A nanobody against a ferric siderophore reductase domain protein

How does a binder fit a surface that mixes arginines and lysines with acidic side chains, hydrophobic patches and exposed backbone? Polar groups give up water when buried and need partners in return, while nonpolar ones need a matching shape. That was the problem posed by this site, on a ferric siderophore reductase C-terminal domain-containing protein from Bacillales.

The target sequence was: MNLEQYRIEKQHGREGVPIKQLENPEVIAEVVGRYARVSDIKLESTAASLVMKRYAVMTAAAALEYYGLYEGKKDWLKEAAFHFDHFVLLEGDQMPDMDRDWKTVVFAEHLTPMVHHFSKTCKIPQRILWENIAVRMQAVFRKKAAEYPQEQLEALFIEITDPEAEWTGVDTNPFTKYLQRPESWDVIPVRETCCRLYQIKEGQEQPYCGNCPLR

The starting nanobody was: EVQLVESGGGVVQPGGSLRLSCAASGFAIRYWAMYWYRQAAGIERELIASIFPNGTTNYVDSVKGRFTISRDNSENTMYLQMNSLRAEDTGLYYCASLDLLGVSPDPDEDEYWGQGTLVTVSS

All structures and binding effects here were computed, and would need experiments to confirm them. Each variant was compared with its parent, the best design up to that point. Residues are numbered sequentially along each chain, not by an antibody scheme.

Mutating N to R at position 58, in CDR2, gave a variant predicted to bind worse. The asparagine had rested against target D85. Arginine formed a salt bridge there but also approached target R34, and that repulsion, along with contacts lost elsewhere, may have outweighed the gain. N58 stayed.

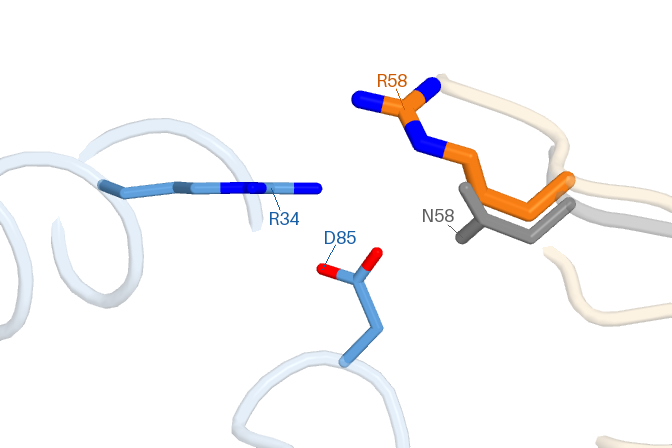
N to R at binder position 58, with the old side chain gray, the new one orange, and target R34 and D85 blue. Throughout, dashed lines are the polar contacts of just the one model drawn; the text follows the consensus of the predictions, so the two can differ.

Y to R at position 31 in CDR1, together with L to G at position 98 in CDR3, was predicted to bind worse. In the parent, Y31 lay against target Q204 and the backbone of L98 hydrogen-bonded to target R7. The variant could not be placed reliably, so the cause remained open.

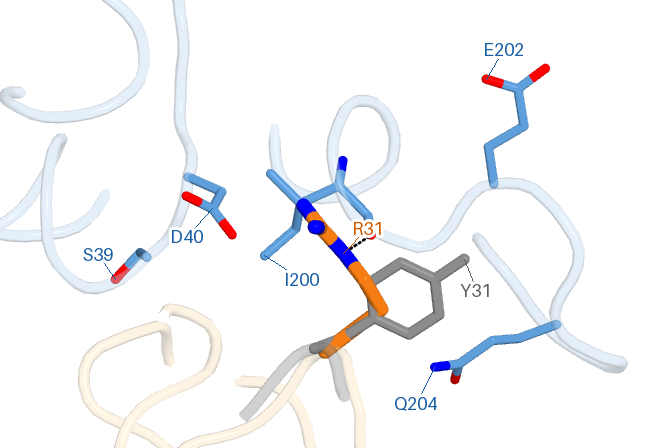
Y to R at binder position 31, with target S39, D40, I200, E202 and Q204.

With W to E at position 32, in CDR1, the nanobody was predicted to bind far worse. Tryptophan had leaned on target K201. A glutamate might seem a natural partner for lysine, but no dependable model of the complex emerged. Perhaps the broad ring supported the interface or the loop itself.

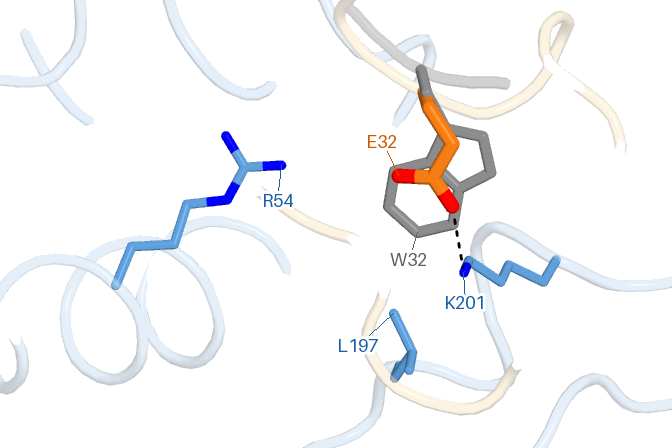
W to E at binder position 32, with target R54, L197 and K201.

S to N at position 50 in CDR2 came with D to W at position 99 in CDR3, and the pair was predicted to bind better. Serine had only grazed target D85, whereas the longer asparagine hydrogen-bonded to its backbone. Position 99 traded a salt bridge with target R54 for a hydrogen bond from its own backbone. The nanobody also shifted, bringing its L98 against target F87 and its L100 against target Y35. This comparison credited neither mutation alone, and both entered the new parent.

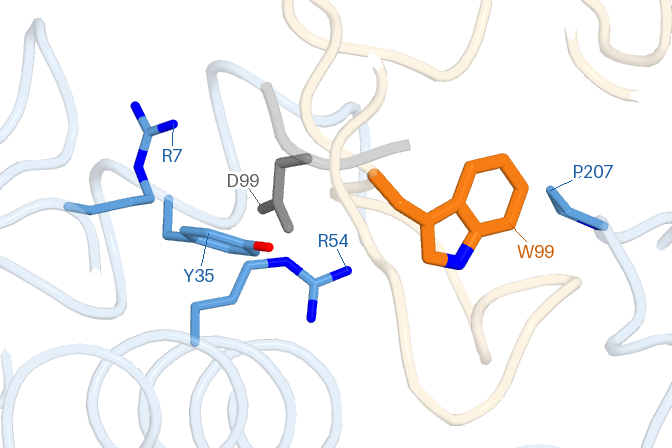
D to W at binder position 99, with target R7, Y35, R54 and P207.

A to L at position 33 in CDR1, combined with F to Y at position 52 in CDR2, was predicted to bind better. Alanine had made no lasting contact, but leucine reached the ring of target F87. Tyrosine still lay against target V38 and added hydrogen bonds to the backbone of target F84 and D85. Binder Y35 also gained hydrogen bonds to target R7 and the backbone of H86. Either mutation could have helped, and both were kept.

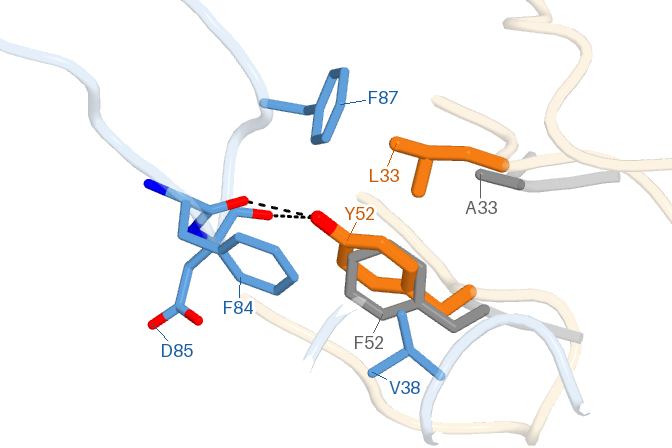
F to Y at binder position 52 and A to L at position 33, with target V38, F84, D85 and F87.

W to D at position 99 restored the original residue, and this variant was predicted to bind better. The backbone hydrogen bond to target R54 persisted and the salt bridge returned, so either added charge or reduced bulk could have been responsible. This became the parent, and it suggested that N50 had driven the earlier paired gain.

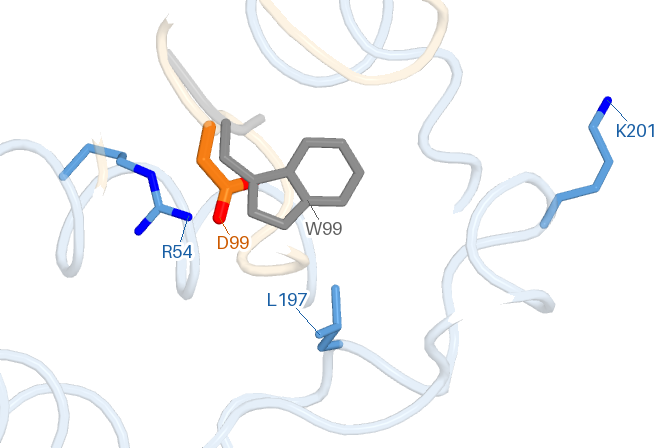
W to D at binder position 99, with target R54, L197 and K201.

Changing D to A at position 99 left predicted binding about the same. Alanine lost the salt bridge but kept the backbone bond to target R54, and neighboring CDR3 residues picked up contacts. Removing tryptophan's bulk therefore seemed to have mattered more than restoring the charge. The parent retained D99.

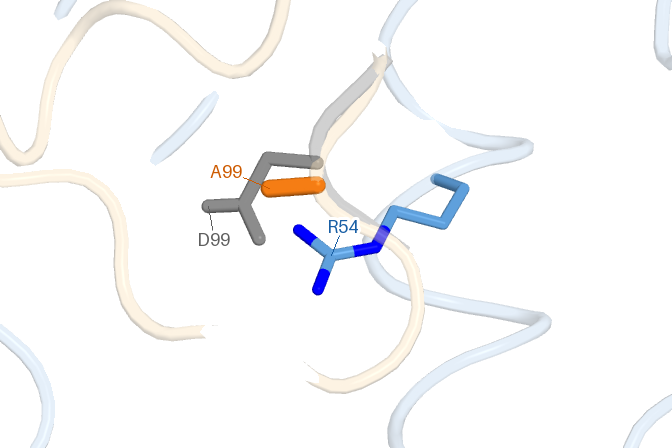
D to A at binder position 99, with target R54.

A variant carrying Y to G at position 31 and N to E at position 58 was predicted to bind far worse. Position 31 had no stable contact before or after. Glutamate, however, gave up the hydrogen bond that N58 now made to the backbone of target D85, and put a negative charge beside that aspartate. Repulsion was a plausible cause, although glycine might also have loosened CDR1.

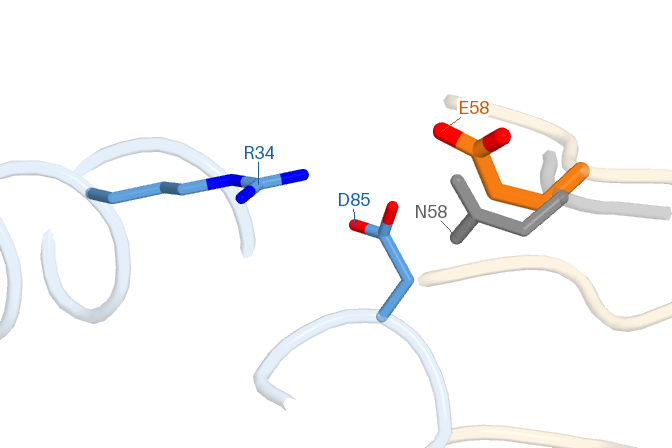
N to E at binder position 58, with target R34 and D85.

After Y to R at position 52, predicted binding was far worse. Tyrosine had fitted against target V38 and D85 while bonding to the nearby backbone. The variant yielded no trustworthy pose, but a flexible, charged chain was probably a poor substitute for that ring.

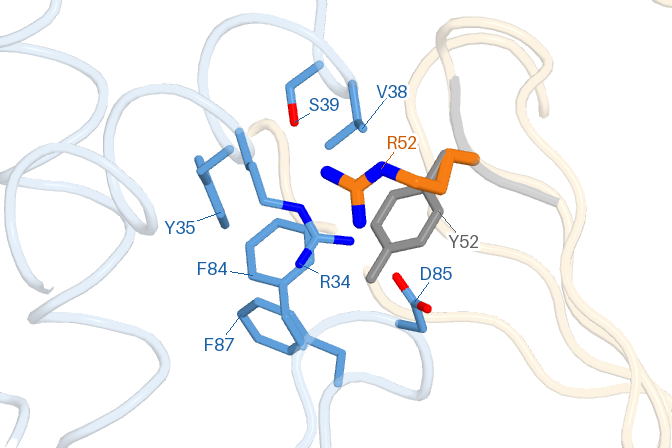
Y to R at binder position 52, overlaid on the parent's pose, with target residues including R34, V38, F84 and D85.

Y to L at position 52, paired with L to N at position 100 in CDR3, was predicted to bind far worse. L52 still touched target V38 but lost the bonds to the backbone of F84 and D85. N100 found new hydrogen bonds to target Y35, S39 and R54, yet abandoned target F87. Binder N54 and N58 also lost bonds to the target backbone. The new polar contacts apparently could not repay these combined losses.

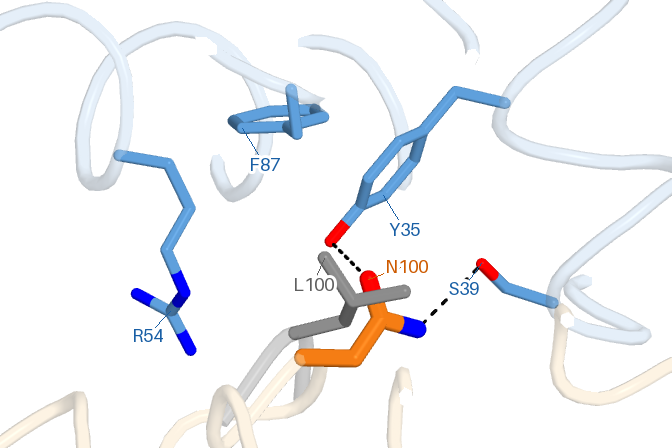
L to N at binder position 100, with target Y35, S39, R54 and F87.

On its own, Y to K at position 31 made predicted binding worse. Lysine reached target Q204, where the parent's tyrosine had no steady partner, while binder Y35 lost its packing against target H86. These small changes did not clearly explain the result.

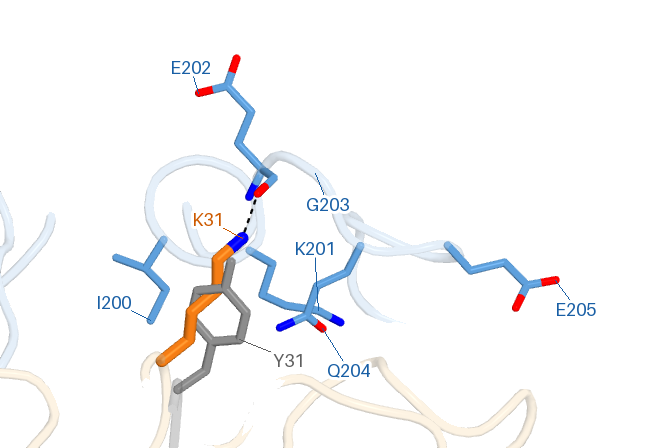
Y to K at binder position 31, with target I200 through E205.

With R to Q at position 30 in CDR1 and P to N at position 53 in CDR2, the design was predicted to bind worse. Neither residue at position 30 engaged the target consistently. Proline had sat against target S39, whereas asparagine only brushed target V38, and CDR3 contacts rearranged as well. Losing proline's packing and rigidity may have contributed.

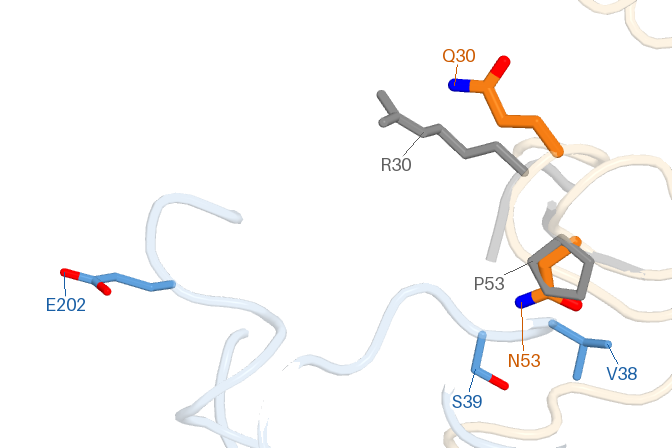
P to N at binder position 53 and R to Q at position 30, with target V38, S39 and E202.

P to K at position 107, in CDR3, made little difference to predicted binding. Lysine preserved the packing against target I188 and G210, though it lost a backbone hydrogen bond to target R136 and approached the like-charged R215. The position seemed tolerant, and P107 remained.

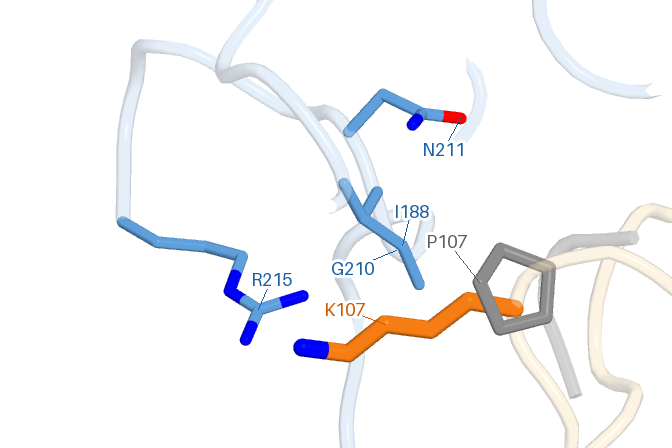
P to K at binder position 107, with target I188, G210, N211 and R215.

Y to F at position 52 with L to I at position 100 was predicted to bind about as well as the parent. Phenylalanine lost the bonds to the target backbone but covered V38, F84 and D85, and isoleucine still met target Y35 and F87. This suggested that the ring and hydrophobic packing mattered more than the hydroxyl, although one mutation could have offset the other. Neither was adopted.

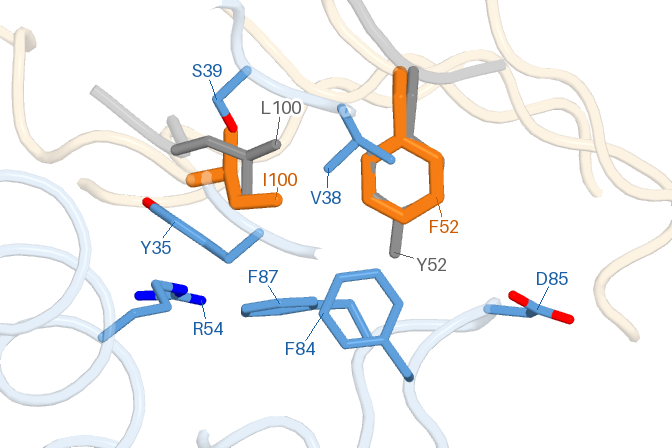
Y to F at binder position 52 and L to I at position 100, with target residues including Y35, V38, F84, D85 and F87.

For N to S at position 50 with L to V at position 98, predicted binding was far worse. Both S50 and binder N58 were left without hydrogen bonds to the backbone of target D85. The shorter valine still touched target R7 but no longer reached F87. Either loss could have been responsible, and the parent stood.

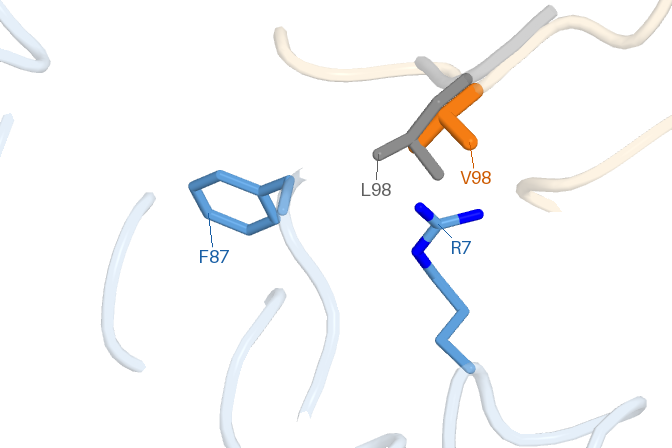
L to V at binder position 98, with target R7 and F87.

The best design overall carried A to L at position 33, S to N at position 50 and F to Y at position 52. It was predicted to bind far better than the start, with a confidently modelled interface.

Its sequence was: EVQLVESGGGVVQPGGSLRLSCAASGFAIRYWLMYWYRQAAGIERELIANIYPNGTTNYVDSVKGRFTISRDNSENTMYLQMNSLRAEDTGLYYCASLDLLGVSPDPDEDEYWGQGTLVTVSS

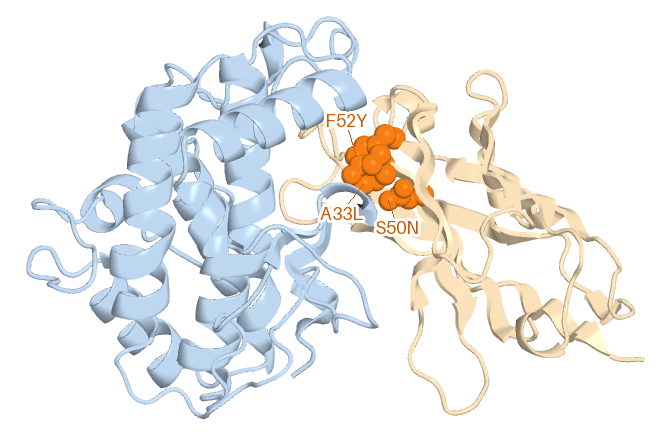
The whole final complex, with the target pale blue, the binder pale orange, and side chains that differ from the start as orange spheres.

What, then, did this target want? The predictions favored hydrophobic side chains long enough to reach target F87 from binder positions 33, 98 and 100, an aromatic ring at 52 against target V38, and neutral asparagines at 50 and 58 to bond with the backbone of target D85. A small residue sufficed at 99. The binder's acidic stretch from D108 to E111 paired with target R7, R54, R136, R142 and K143, though no mutation tested it.

The predictions argued against charge at 58, between target R34 and D85, and against lysine at 31, glutamate at 32, arginine at 52 and tryptophan at 99. Less certainly, since these mutations came in pairs, they also disfavored replacing P53, shortening L98 or making position 100 polar.